The target was NusB from Gammaproteobacteria, a protein involved in transcription antitermination. Its site was a mostly helical surface of aromatic and aliphatic side chains interspersed with polar groups, and the binder was a 123-residue nanobody.

Target sequence: MGKSSINVWARRRARRALMQAVYAWQMTDGDVADIAAQFDGSEHLKRADEDYFNECLRGVLAGVDELDPLFEPYLDRRIDQLDYVERAILRAGSYEMKARLDVPVRVVIDEWVELAKRFGAQDSFRYINGVLDRVARDVRGTELAPATPSADNGLQQSPAQPGG

Starting binder sequence: QVQLQESGGGLVQPGGSLRLSCAASGFTINQYVMSWVRQAPGEGREWVSDIFGPFGVIFYADSVKGRFTIARDNVKNTLYLLMDSLKSDDTAVYYCARRPPGTRRSLDGSDHWGQGTQVTVSS

Predicted complex (target, then binder):
């Protein structure tokens, strides 16, 4: 399973690089092209899934105005009061959750929470987990509440009728 | 008191190597954008490299990519620039600078500078 193992680690390296690139964009107020150029051919992308990284980076930075509303209602503060690492993780995690339906939602949450554990402020990973869990309910609701298929085609387990 | 003190400069032949250090005090370097900036004789200042964030995002100027390596030691609160394959064009005073998060790369964006260390690459 060497290629599968490499692909898994290549994807994880791409997520770490994506967090770094979104963070860099926030820290330097740079534009997408400058950020992408700095990462191209760099040590940050060594053995990373570069196609995944580049697609996601452009999606995140072009779509911040659509991503921030996904998690903002669940914050205990304004976005500009978030630590820059936490902000990058919420933006990138929300993007992957919304745009990469090929990745199971539990994997998305677990991977981004793990990055928060490693690089975020003390205990921020619990906060990140709570916020991403709420976002997942909004954008992946059917996946998070997998229903056992109805026992009958014509009878749906509609919400139980009251009165009974 | 915020202070930055560079060391490690000197005279070196083309193709040679040097390691610059910048000792920082009064703040924690991993909470800022730390930069190397150089100034050649008779020229303006040229940005060389940034390192920032708890995971160490690194950016380089095109003129030094592949030859220079920025690094830091968060325990010693020290920034480094490892310079390999030095050319005569690398002759300059090298400054360590600190830039607050969220500021563009610019001379005005840096709020503290070291006094610089001279690097001379001569054939």
């Amino acid at each position: 399973m060497g290629k599968s193992s490499i692909n898994v680690w290549a994807r994880r390296r791409a997520r770490r690089a994506l967090m770094q690139a979104v963070y860099a964009w926030q820290m330097t107020d740079g534009d997408v092209a400058d950020i992408a150029a700095q990462f191209d051919g760099s040590e940050h992308l060594k053995r990373a899934d570069e196609d995944y990284f580049n697609e996601c980076l452009r999606g995140v930075l072009a779509g911040v105005d659509e991503l921030d509303p996904l998690f903002e209602p669940y914050l205990d503060r304004r976005i500009d009061q978030l630590d820059y690492v936490e902000r990058a993780i919420l933006r990138a995690g929300s993007y992957e959750m919304k745009a990469r339906l090929d990745v199971p939602v539990r994997v998305v949450i677990d991977e981004w929470v793990e990055l928060a554990k490693r690089f975020g402020a003390q205990d921020s990973f619990r906060y990140i987990n709570g916020v991403l869990d709420r976002v997942a309910r909004d954008v992946r609701g059917t996946e998070l509440a997998p229903a056992t298929p109805s026992a009958d085609n014509g009878l749906q387990q509609s919400p139980a009728q009251p009165g009974g | 008191q915020v202070q930055l003190q560079e060391s490690g400069g000197g005279l070196v032949q083309p193709g040679g190597s040097l390691r610059l250090s910048c000792a920082a005090s009064g703040f924690t370097i991993n909470q800022y954008v730390m930069s190397w900036v150089r100034q050649a004789p008779g020229e303006g200042r040229e940005w060389v490299s940034d390192i920032f964030g708890p995971f160490g995002v690194i950016f380089y100027a095109d003129s030094v990519k592949g030859r220079f390596t920025i690094a830091r030691d968060n325990v010693k609160n020290t920034l480094y620039l490892l310079m390999d394959s030095l050319k005569s064009d690398d002759t300059a005073v090298y400054y360590c600078a600190r830039r607050p998060p969220g500021t563009r790369r610019s001379l005005d964006g840096s709020d503290h500078w070291g006094q610089g260390t001279q690097v001379t690459v001569s054939s």

Residues are numbered sequentially along each chain, not by an antibody scheme. At the start, the binder's CDR2 loop laid F52, F55 and F59 against target residues including Y23, A24 and F39, while CDR3 met target M27, D29 and Y84. All structures and binding effects were computed from modelled interfaces, and none was measured.

## Mutant 1: position 59

Carrying F to L at position 59, the binder formed a weaker predicted interaction than the starting design. The phenyl ring had rested against target A24, I35, Q38 and F39, whereas the mutant could not be placed reliably. Leucine is also hydrophobic, but probably covered this patch less well. F59 was kept.

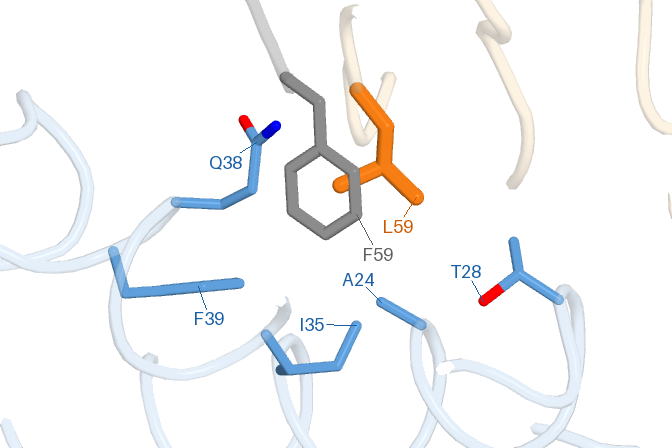
F to L at position 59, with the old side chain in gray, the new one in orange, and target residues including A24, I35, Q38 and F39 in blue. These views use one predicted model apiece and draw its polar contacts as dashes; the text goes by what most predictions agree on, which may be fewer bonds.

## Mutant 2: position 57

Replacement of V with D at position 57 was predicted to worsen binding greatly. This CDR2 valine had packed against target Q20, and no dependable complex emerged with aspartate. The cost of partly burying a charge is a likely cause. V57 was retained.

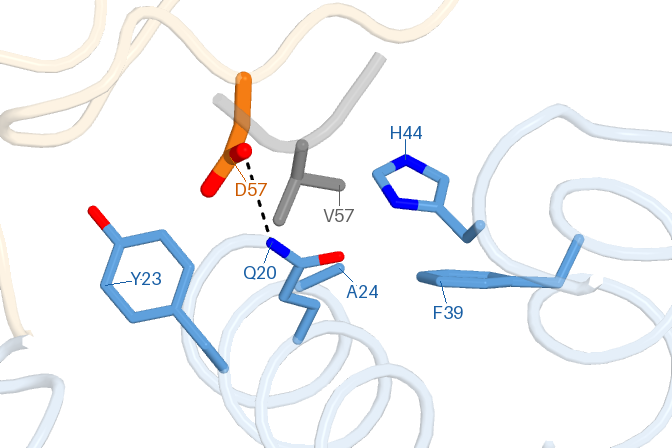
V to D at position 57, with target Q20, Y23, A24, F39 and H44.

## Mutant 3: position 101

In the mutant with P to F at position 101, modelled recognition of the target was poorer. The CDR3 proline had lain against target M27 and Y84, but the mutant's placement was uncertain. Proline restricts the backbone and may have held the loop in shape for its neighbouring hydrogen bonds. P101 stayed.

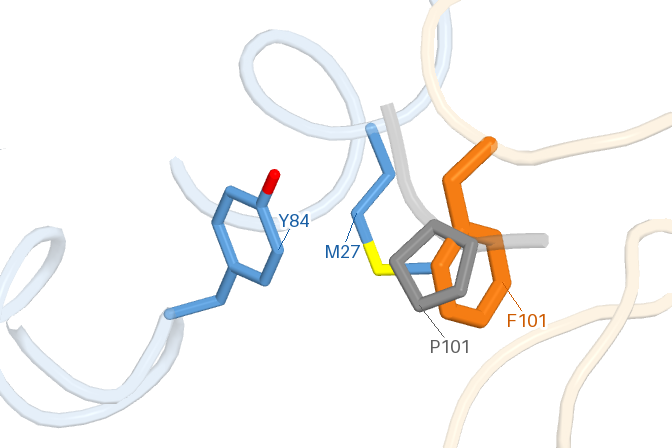
P to F at position 101, with target M27 and Y84.

## Mutant 4: position 55

According to the prediction, the mutant with F to W at position 55 bound far better than the starting design. Tryptophan met the same target residues as phenylalanine: M19, Q20, Y23, V85 and F119. It may have fitted this largely hydrophobic pocket more closely, although the unchanged partners left the cause open. This mutant became the best design so far.

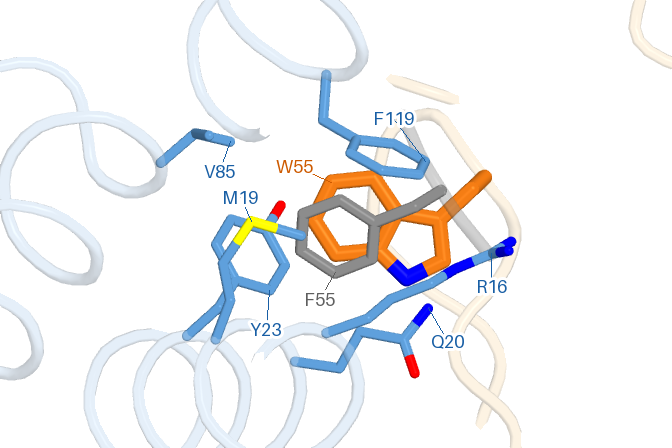
F to W at position 55, with target M19, Q20, Y23, V85 and F119.

## Mutant 5: position 102

After G to Y at position 102, the interface was expected to be far less stable than in the best design so far. Glycine had formed a backbone-to-backbone hydrogen bond with target M27, and the mutant yielded no trustworthy binding geometry. A bulky ring probably obstructed this close approach of the main chains. G102 was kept.

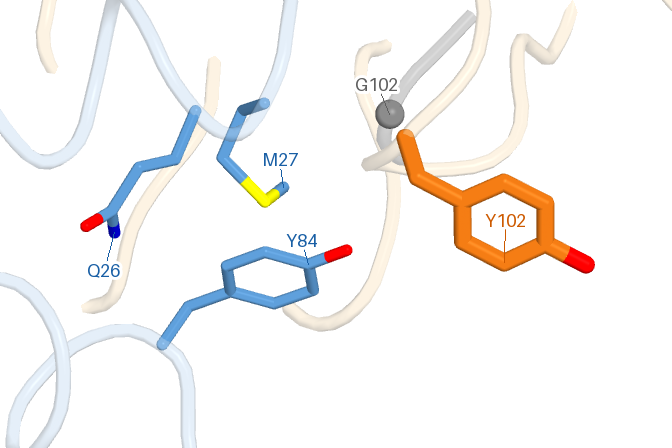
G to Y at position 102, with target Q26, M27 and Y84.

## Mutant 6: position 52

With F to L at position 52, the binder made a much weaker computed interaction than the best design so far. Phenylalanine had covered target Y23, A24, M27 and T28, while leucine's contacts could not be established. Since both are nonpolar, side-chain shape presumably mattered here. The replacement was dropped.

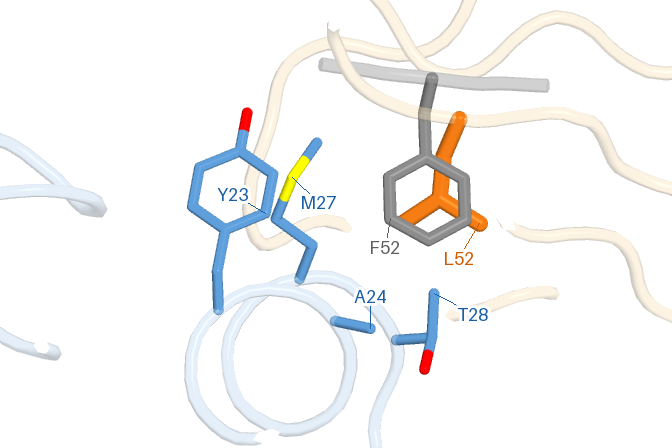
F to L at position 52, with target Y23, A24, M27 and T28.

## Mutant 7: position 52

Another replacement here, F to D at position 52, sharply worsened predicted binding. The model gave no reliable arrangement for the mutant. Aspartate would have brought a short, charged side chain to the surface around target A24 and M27, probably losing hydration without compensation. F52 remained.

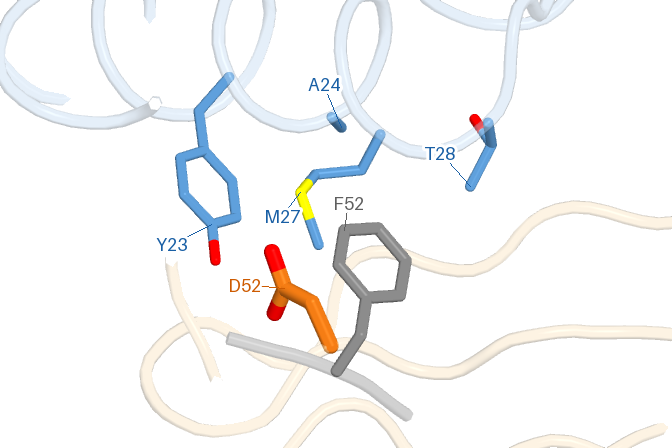
F to D at position 52, with target Y23, A24, M27 and T28.

## Mutant 8: position 54

In the mutant with P to F at position 54, predicted recognition was far poorer. In the best design so far, this proline only grazed target Y23, and the mutant could not be positioned with confidence. So light a contact did not explain the loss, which may reflect a role for proline in shaping the CDR2 turn. P54 was retained.

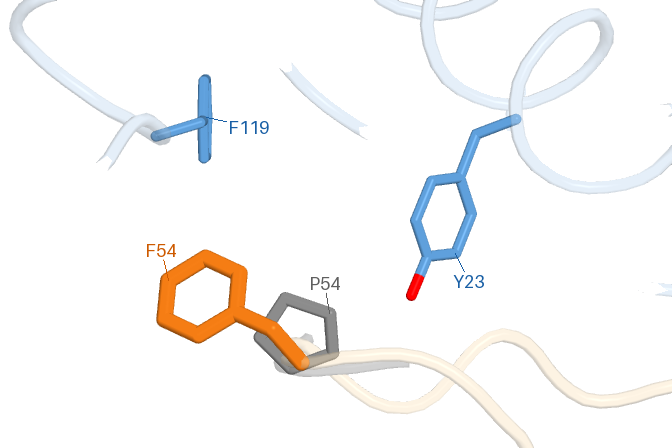
P to F at position 54, with target Y23 and F119.

## Mutant 9: positions 52 and 59

The mutant combining F to E at position 52 with F to M at position 59 was predicted to bind far worse than the best design so far. It lacked the rings that had packed around target M27 and F39, respectively, and its own contacts were unresolved. A charge on a nonpolar surface and a more flexible side chain could each have contributed. Neither replacement was kept.

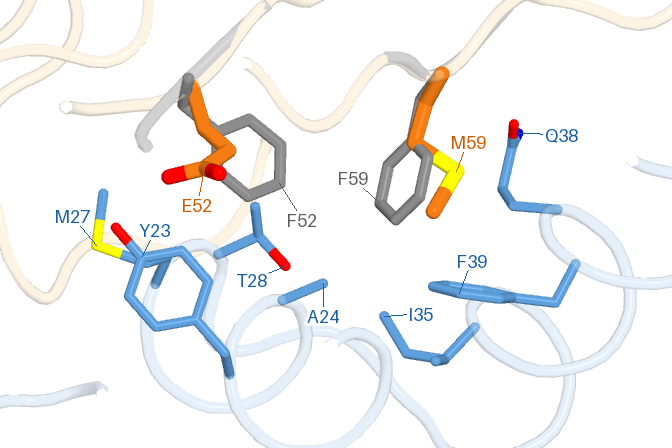
F to E at position 52 and F to M at position 59, laid onto the earlier design's pose, with target Y23, A24, M27, I35 and F39.

## Mutant 10: positions 55 and 110

After W to L at position 55 and S to Y at position 110, the modelled interface was more stable. Leucine kept the packing against target Y23, V85 and F119 but gave up M19 and Q20, and binder F52 lost its packing against target Y23 and A24. Position 110, in CDR3, made no persistent target contact before or after.

These contacts did not account for the gain, and neither replacement was tested alone. Both were carried forward in the new best design so far.

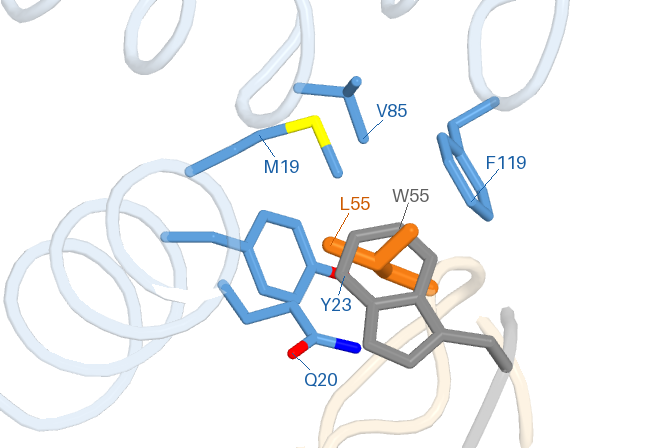
W to L at position 55, with target M19, Q20, Y23, V85 and F119.

## Mutant 11: positions 59 and 105

Carrying F to Y at position 59 and R to L at position 105, the binder formed a far weaker predicted interaction. F59 had sat among target A24, I35, Q38 and F39, while R105 in CDR3 had only brushed target T28. The mutant's binding mode was uncertain. The added hydroxyl may have been hard to accommodate, but the loss of arginine could also have mattered. Both replacements were discarded.

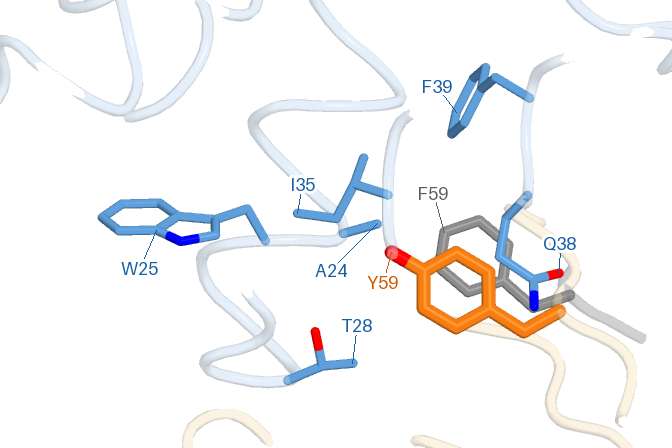
F to Y at position 59, with target A24, W25, I35, Q38 and F39.

## Mutant 12: position 101

The replacement P to L at position 101 was computed to worsen binding greatly. Leucine still touched target M27 but no longer Y84, and binder G102 lost its backbone hydrogen bond to M27. Binder V57 gained packing against target A24 and F39, and binder K65 a hydrogen bond to the backbone of target A37, apparently without making up the loss. As with phenylalanine here, removing proline may have disturbed the loop. P101 stayed.

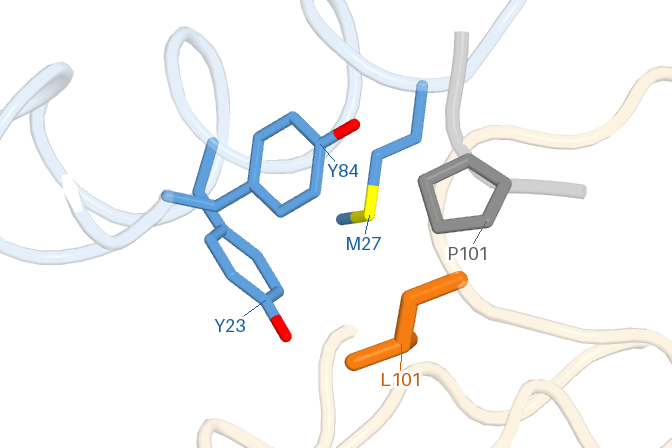
P to L at position 101, with target Y23, M27 and Y84.

## Mutant 13: position 52

In the mutant with F to I at position 52, predicted recognition was better. Isoleucine preserved the packing against target M27 and T28. In addition, binder V33 in CDR1 now reached target T28, and binder V57 reached target A24 and F39. The compact, beta-branched side chain may have let its neighbours settle closer.

Leucine had fared much worse here, but it branches differently and was tested alongside W55 and S110, so shape or context could explain the contrast. The I52 mutant became the best design so far.

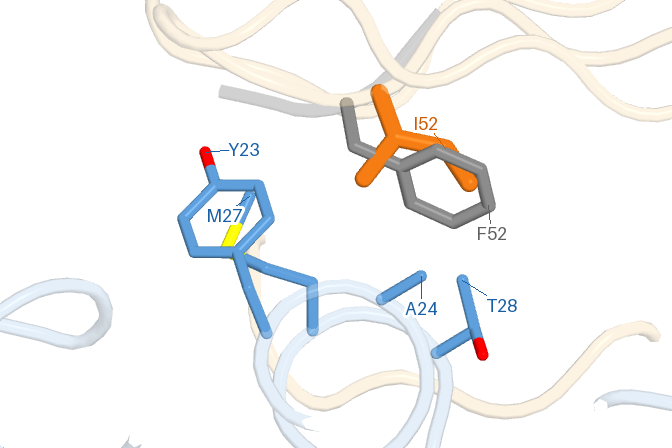
F to I at position 52, with target Y23, A24, M27 and T28.

## Mutant 14: position 53

According to the prediction, the mutant with G to E at position 53 bound far worse than the best design so far. Glycine had lightly touched target Y23 and M27, whereas glutamate formed a hydrogen bond from its backbone to Y23. Binder I52 gained packing against target Y23 and A24, and L55 against target M19, but binder V33 lost target T28 and V57 lost target Y23.

This exchange did not clearly explain so large a loss. Crowding by a charged side chain, or strain in a turn suited to glycine, might. G53 was kept.

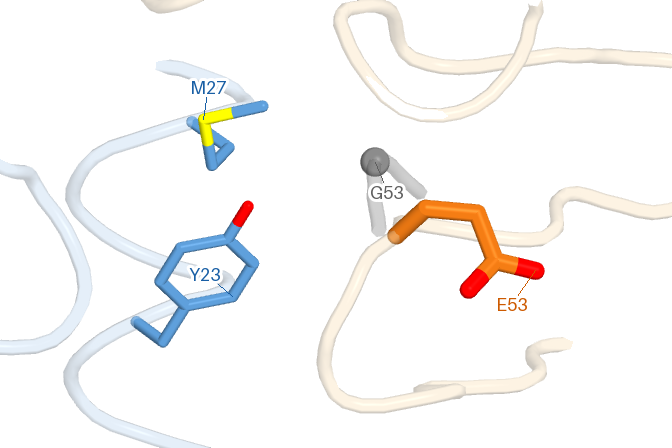
G to E at position 53, with target Y23 and M27.

## Mutant 15: positions 53 and 59

After G to W at position 53 and F to Y at position 59, the interface was expected to be far less stable. No credible complex was obtained. Tryptophan may have crowded target Y23 and M27 where glycine had fitted, and tyrosine added a polar group to the ring that had faced target I35 and F39. Their effects could not be separated, and neither was adopted.

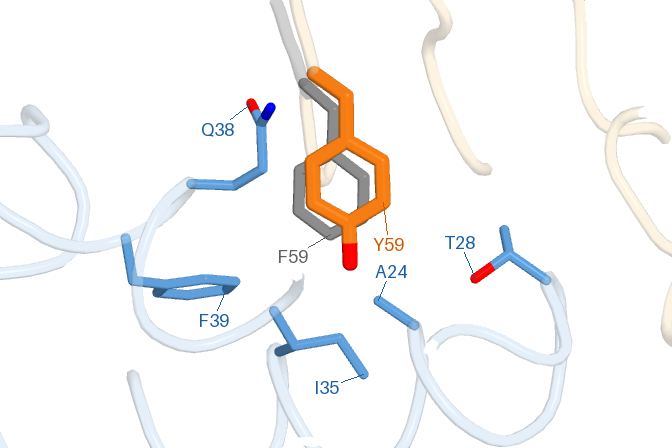
F to Y at position 59, with target A24, T28, I35, Q38 and F39.

## The resulting design and the target's preferences

The best design overall was mutant 13, which was predicted to bind far better than the start and had a confidently modelled interface. It carried F to I at position 52, F to L at position 55 and S to Y at position 110.

Final binder sequence: QVQLQESGGGLVQPGGSLRLSCAASGFTINQYVMSWVRQAPGEGREWVSDIIGPLGVIFYADSVKGRFTIARDNVKNTLYLLMDSLKSDDTAVYYCARRPPGTRRSLDGYDHWGQGTQVTVSS

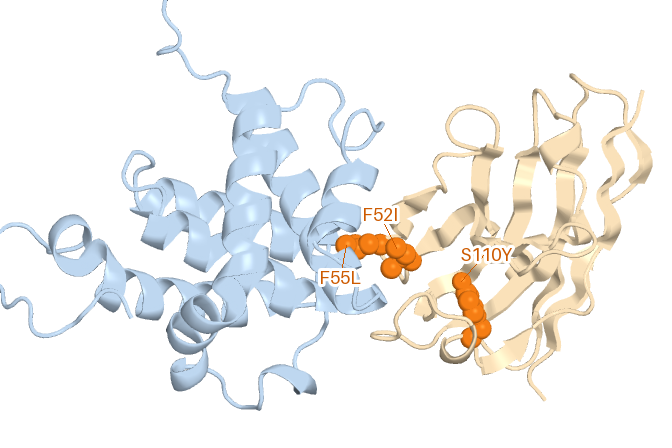
The whole final complex, with the target in pale blue, the binder in pale orange, and side chains that differ from the start as orange spheres.

The predictions favored a hydrophobic CDR2 face with particular side-chain shapes. Binder position 52 did best with isoleucine against target M27 and T28, supported by binder V33. Position 55 suited a hydrophobic residue against target Y23, V85 and F119, either tryptophan or, together with Y110, leucine. Binder V57 covered target Q20, Y23, A24 and F39, and no mutant that replaced F59 matched phenylalanine against target A24, I35, Q38 and F39.

In CDR3, the predictions favored proline at position 101 and glycine at 102, with the backbones of G102 and T103 hydrogen-bonded to target M27. The salt bridge from binder R104 to target D29 and the backbone hydrogen bond from framework Y60 to target Q38 were present in both the starting and final designs, although neither residue was varied.

The predictions disfavored acidic residues at binder positions 52, 53 and 57, leucine at 52 or 59 in the backgrounds tested, and larger side chains in place of the loop residues G53, P54, P101 and G102.